Our target is a bacterial endonuclease, or possibly one domain of it: MYLYIVQSQKDFSFYIGTTERLMERLKEHNKGLSTFTRTKRPWILVYCEWYRSKTDCLKRERQLKKHKMGWRKIKERIKNSIMRG

Our starting binder is a nanobody of 125 residues: EVQLVESGGGLVEAGGSLRLSCVASGLIDDIEVMAWFRQVPGQEREFVSHIIIIGDNTYYADSVKGRFTISRDNAKNAMYLQMNELKPDDTAVYYCAAADYPFINLDRADKYDFWGQGTQVTVSS

In silico complex, binder last:
């Protein structure tokens, strides 16, 4: 199971999600099939983690959404992947 | 905590320009997005523009795009809104806002934890 972070190319905000099929899920976001991301298309993948355990992946997602330091640590590692205006 | 102080509001004729400033102080190291909102009495705060600190990436409401420019001076811990071609409909109290988490729905006021006191902009015909 993948935990992933995408960045909007419209307003440059970020979205965290989880999925079993990363590339299919990215296509769904960019086709407007998610209400959370529809209005800020297109989206690019900037980060992912793969977990064998679904439970471990969901714990990681909750941690990143709850503790902002987790995002800050990822951001520092992926500065070259984040779009610059 | 974070303190935000706006300045630069005033009275201007239609077609004129103003430059708003917002100076941030306090525990500002965690700020990841700053924004301008505006409010007319009896209405909810309306999104104007935001800037995401990493990359200085900007976004504008459709009603101001092409006329307003958001910018930032990291050395001064300041954000600016250059407002050109002002219209009577731009009359409002303008608020500076900041947040420490740059995730979706940044055009919504409830995503911002820190707010300034507001500065009045009045555009006469």

The site on the target centres on a strand running through F12, S13, F14, Y15 and I16, with W71 on a helix alongside. Around these lie basic residues, including K40, K65, K68, R72 and K75. The nanobody reaches this surface with all three binding loops, CDR1, CDR2 and CDR3. We number sequentially along each chain, without an antibody scheme.

Everything we say about structures and binding comes from computed predictions, with nothing measured. Each variant is built on and compared with the best design so far, which we call the reference.

We begin with N57I in CDR2, where the asparagine rests against target F12 and hydrogen bonds to the backbone of target M83 and G85. The variant is predicted to bind far worse. No reliable pose emerges, so we can only infer that a branched, purely hydrophobic side chain fits poorly beside the polar backbone at the target's end.

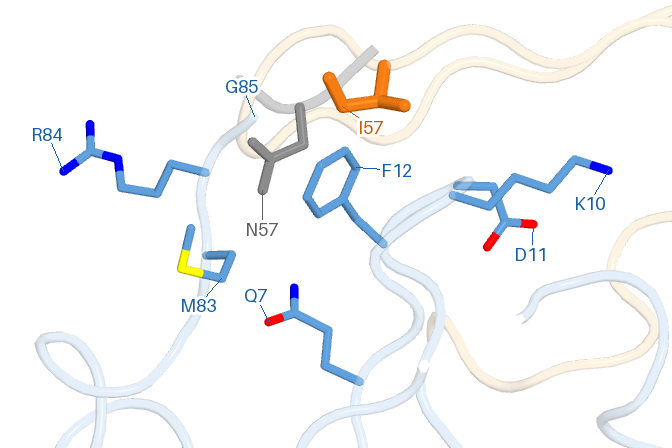
N57I near target F12, M83 and G85, with the old side chain gray, the new one orange and target residues blue. The close-ups each come from a single predicted structure, whose polar contacts are dashed; the text follows the consensus of the predictions, so the two can differ.

Now take D107Y in CDR3, replacing an aspartate that forms a salt bridge with target K40. This one is predicted to bind worse. The tyrosine only grazes K40, and although binder Y59 gains a hydrogen bond to that lysine, this probably cannot make up for the lost charge pair.

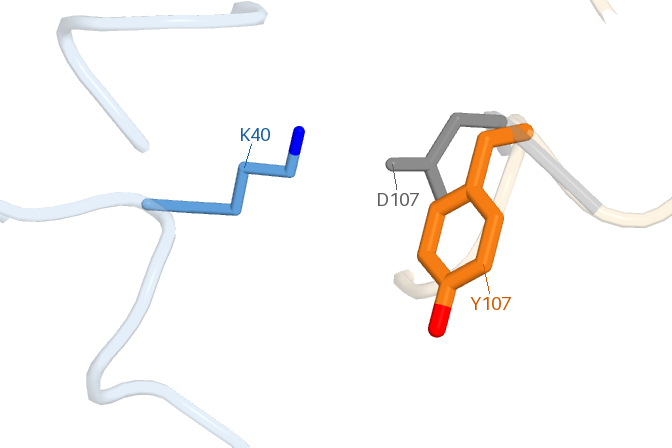
D107Y beside target K40.

What about Y59L? This CDR2 tyrosine lies against target K10, D11 and K40. With leucine, predicted binding is much worse, and the nanobody cannot be placed with confidence. A broad ring with a polar tip plausibly suits these charged neighbours better than a shorter, greasy side chain.

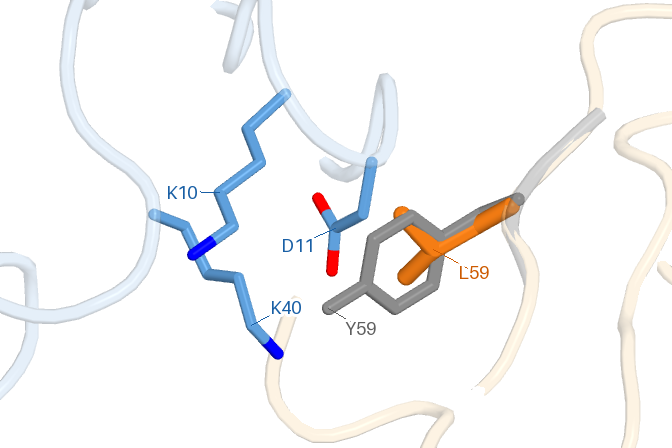
Y59L laid onto the earlier design's pose, with target K10, D11 and K40.

F103K changes a CDR3 phenylalanine that nestles among target F14, Y15, I16 and W71. The result is a large drop in predicted binding, with no trustworthy arrangement of the complex. Burying a charge among aromatic and aliphatic side chains is costly, which is the likely trouble here.

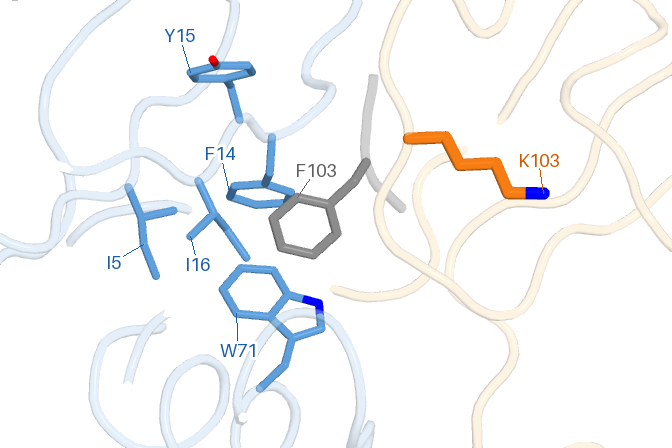
F103K among target F14, Y15, I16 and W71.

Two positions along, N105G removes a side chain that has no lasting contact with the target. The variant is predicted to bind better and becomes our reference. The glycine makes no lasting contact either, but binder I104 trades target Y15 for T37, and binder Y59 gains a hydrogen bond to target K40. Glycine allows backbone angles that other residues disfavor, so perhaps the loop settles more comfortably.

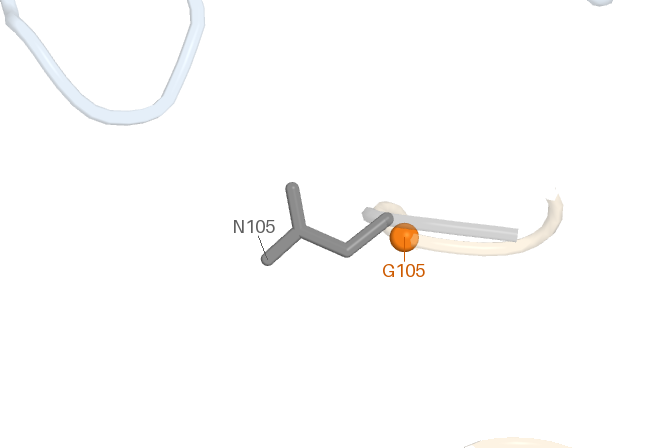
N105G, with no target residue near enough to draw.

Over in CDR1, I28T replaces an isoleucine that also has no steady partner on the target. Predicted binding is about the same, so we keep the reference. The threonine finds no partner, and a hydrogen bond from binder E32 to target W71 disappears at no evident cost.

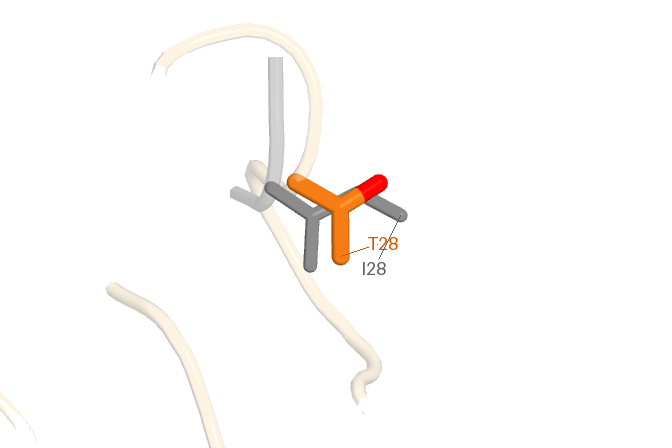
I28T, with no target residue within drawing range.

A99G takes a methyl group from a CDR3 residue that does not consistently touch the target. This variant is predicted to bind better, and we carry A99G forward alongside N105G. The glycine gains no contact, so the interface offers no explanation. Extra freedom at the base of the loop is one possibility.

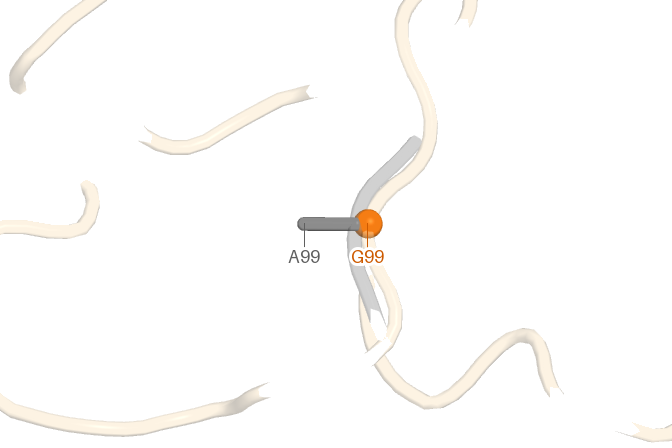
A99G, with no target residue close enough to show.

With D107L we return to the aspartate that pairs with target K40. The nanobody is now predicted to bind far worse. Leucine hardly reaches the lysine, much as we saw with tyrosine. Both neutral replacements give up the salt bridge, which suggests that the negative charge matters here.

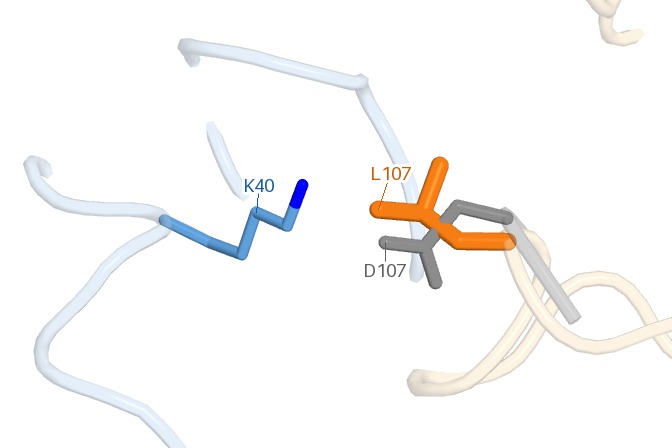
D107L beside target K40.

Next comes D100Y+F103E. In the reference, binder D100 leans on target K68 and forms salt bridges with K68 and R72, while binder F103 sits among target F14, Y15, I16 and W71. The pair is predicted to bind much worse, and no convincing pose is found. Lost salt bridges and a charge in a hydrophobic pocket could each contribute, and we cannot separate them.

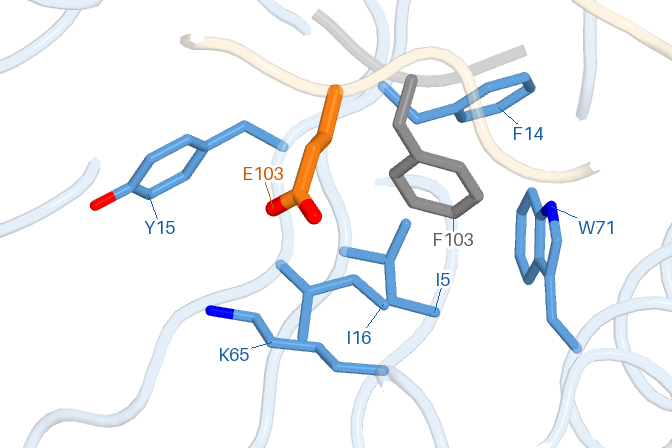
F103E with target F14, Y15, I16, K65 and W71.

I28T+Y101K combines the earlier CDR1 mutation, at a position without steady contacts, with one in CDR3. There, Y101 hydrogen bonds to the backbone of target L64 and lies against target K68 and W71. Together they are predicted to bind better, and both enter the reference.

Binder T28 still has no partner, while K101 lies along target K65 and K66. Binder D30 gains packing and a salt bridge with target K68 as binder D100 loses its bridge to that lysine. Binder E32 now presses against target W71, and binder F103 loses touch with target F14 and Y15. Since I28T alone was neutral, Y101K is the likelier cause, though that test used an earlier reference. A lysine among lysines offers no charge attraction, so the benefit may come from the wider rearrangement.

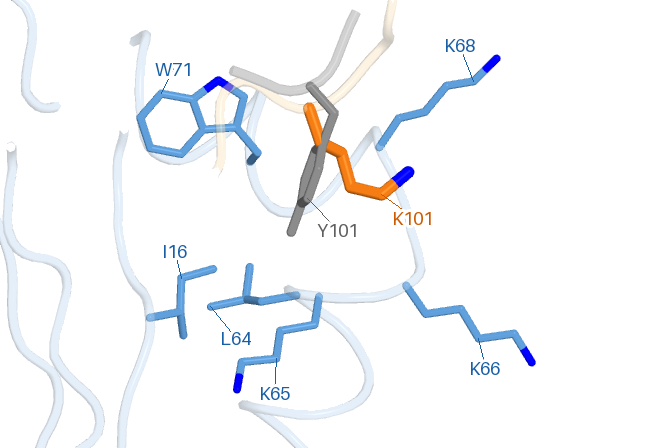
Y101K near target L64, K65, K66, K68 and W71.

K101P then replaces that new lysine where it meets target K65 and K66. Predicted binding becomes far worse, and the complex has no dependable pose. Proline removes the long side chain and restricts the backbone, either of which might unsettle CDR3.

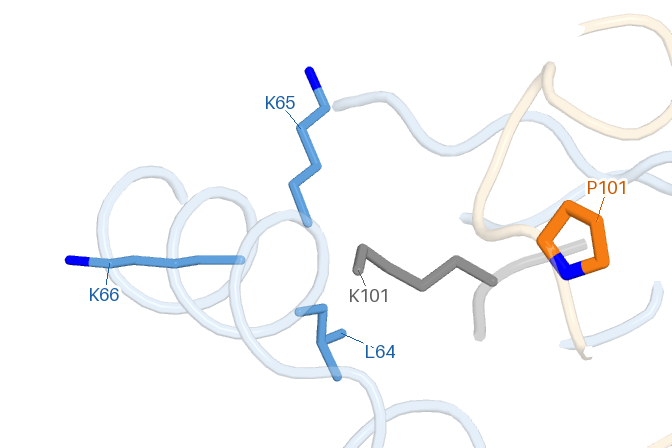
K101P beside target L64, K65 and K66.

Back in CDR2 we have N57T. The asparagine now touches target F12 and R84 and still hydrogen bonds to the backbone of M83 and G85. The variant is predicted to bind about equally well, and the reference stands. Threonine keeps only the F12 contact, and binder I54 parts from target F14. Those hydrogen bonds therefore look dispensable here, and their loss alone is unlikely to explain N57I.

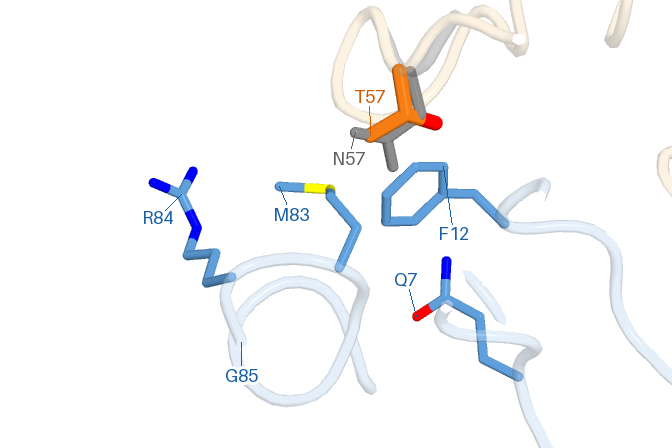
N57T near target F12, M83, R84 and G85.

E32F+I104A spans two loops. In CDR1, E32 contacts target W71 and K75, with a hydrogen bond to the first and a salt bridge to the second. In CDR3, I104 pairs its backbone with that of target F14 and fits against target F36, T37 and W43. This variant is predicted to bind far worse, and its placement is uncertain. It removes both a charge and hydrophobic bulk, so either mutation could be responsible.

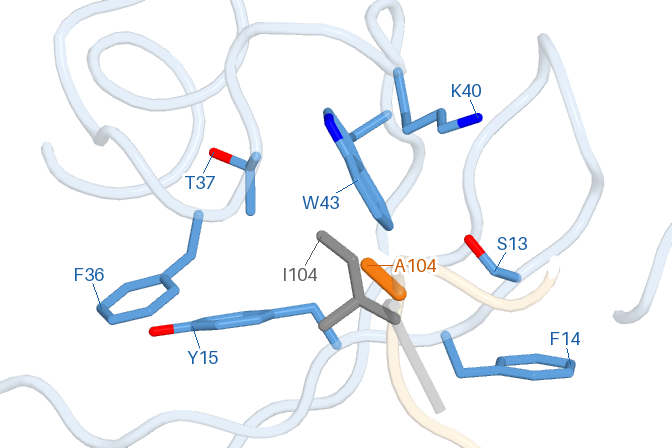
I104A with target F14, F36, T37 and W43.

N57S again changes the asparagine that meets target F12, M83, R84 and G85. Predicted binding is essentially unchanged, so asparagine stays. Serine retains the F12 contact and the hydrogen bond to the G85 backbone. Asparagine, threonine and serine are all compact and polar, which may be what sets them apart from isoleucine, although that was tested on the starting design.

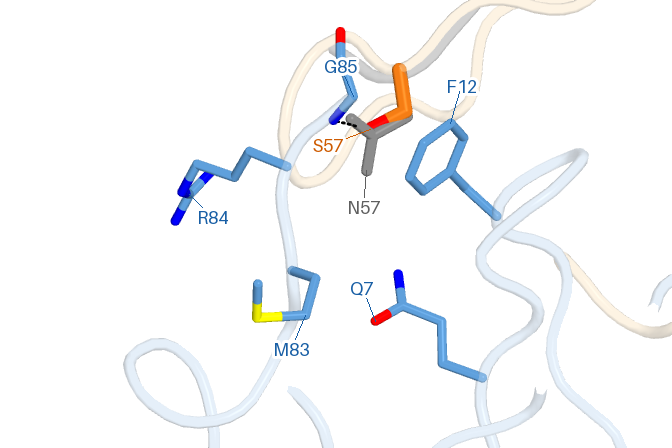
N57S near target F12, M83, R84 and G85.

E32M alters only the glutamate that engages target W71 and K75. The variant is predicted to bind much worse, with no pose we can rely on. Methionine has similar reach but cannot form the salt bridge, so the carboxylate appears to be what counts.

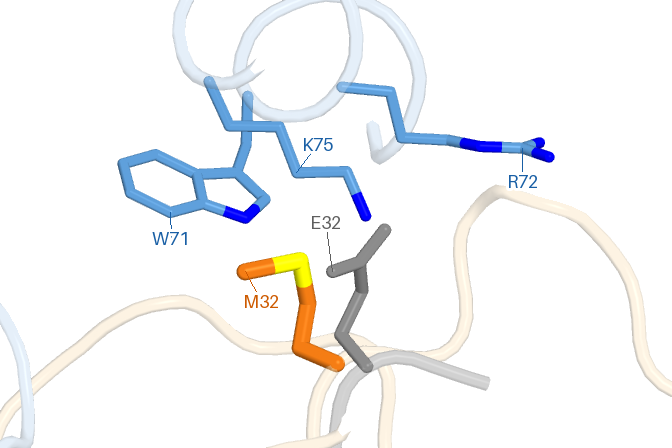
E32M laid onto the earlier design's pose, with target W71, R72 and K75.

Consider P102F. This CDR3 proline sits against target F14 and W71 and makes a backbone hydrogen bond with F14. Phenylalanine makes predicted binding far worse and leaves the pose unresolved. The larger ring may not fit, or the loop may need proline's rigidity to line up with the target strand.

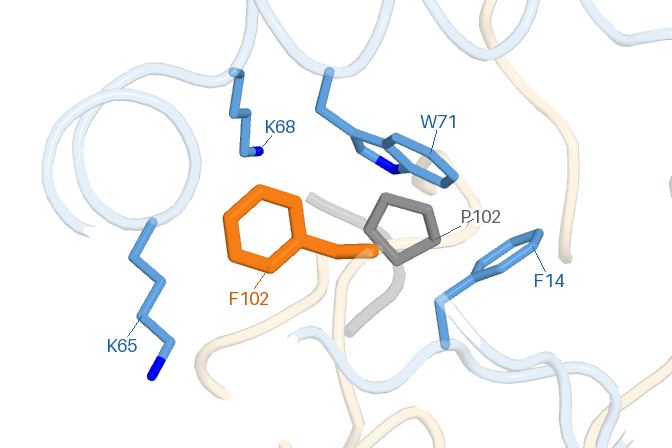
P102F near target F14, K65, K68 and W71.

F103D replaces the phenylalanine that, in the current reference, touches target I16, K65 and W71. It too is predicted to bind far worse, without a credible pose. Even with K65 nearby, a short acid seems unable to stand in for the ring, consistent with the other variants that put a charge here.

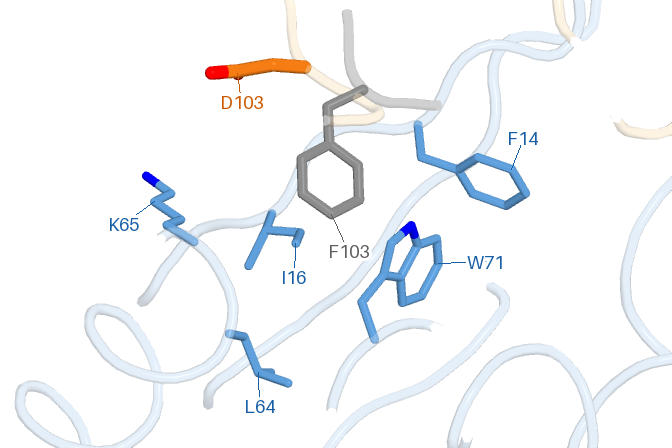
F103D among target F14, I16, L64, K65 and W71.

That leaves I28T+A99G+Y101K+N105G as the best design overall. It is predicted to bind far better than the start, and its interface is modelled with confidence.

Here is its sequence: EVQLVESGGGLVEAGGSLRLSCVASGLTDDIEVMAWFRQVPGQEREFVSHIIIIGDNTYYADSVKGRFTISRDNAKNAMYLQMNELKPDDTAVYYCAAGDKPFIGLDRADKYDFWGQGTQVTVSS

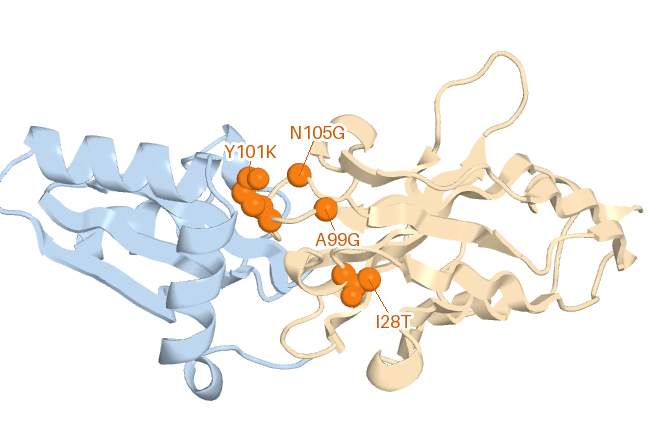
The whole final complex, with the target pale blue, the binder pale orange and side chains that differ from the start as orange spheres.

So what does this target want? The predictions favor a CDR3 that pairs its backbone with target F14 through P102 and I104. They favor proline at 102 and an aromatic, uncharged F103 against target I16 and W71. Binder I104 adds hydrophobic packing against target F36, T37 and W43, though it was never changed alone.

Around that core, they favor acids facing the target's basic rim, especially binder E32 at target K75 and binder D107 at target K40. Binder D30, never mutated, likewise pairs with target K68 and R72. In CDR2 they favor tyrosine at 59 and a compact polar residue at 57.

The predicted gains come from around the core, with glycine at binder positions 99 and 105 and probably lysine at 101. What the predictions tell us to avoid in the binder is a charge at 103, a bulky ring at 102, proline at 101, aliphatic replacements at 57 or 59, and the loss of either acid at 32 or 107.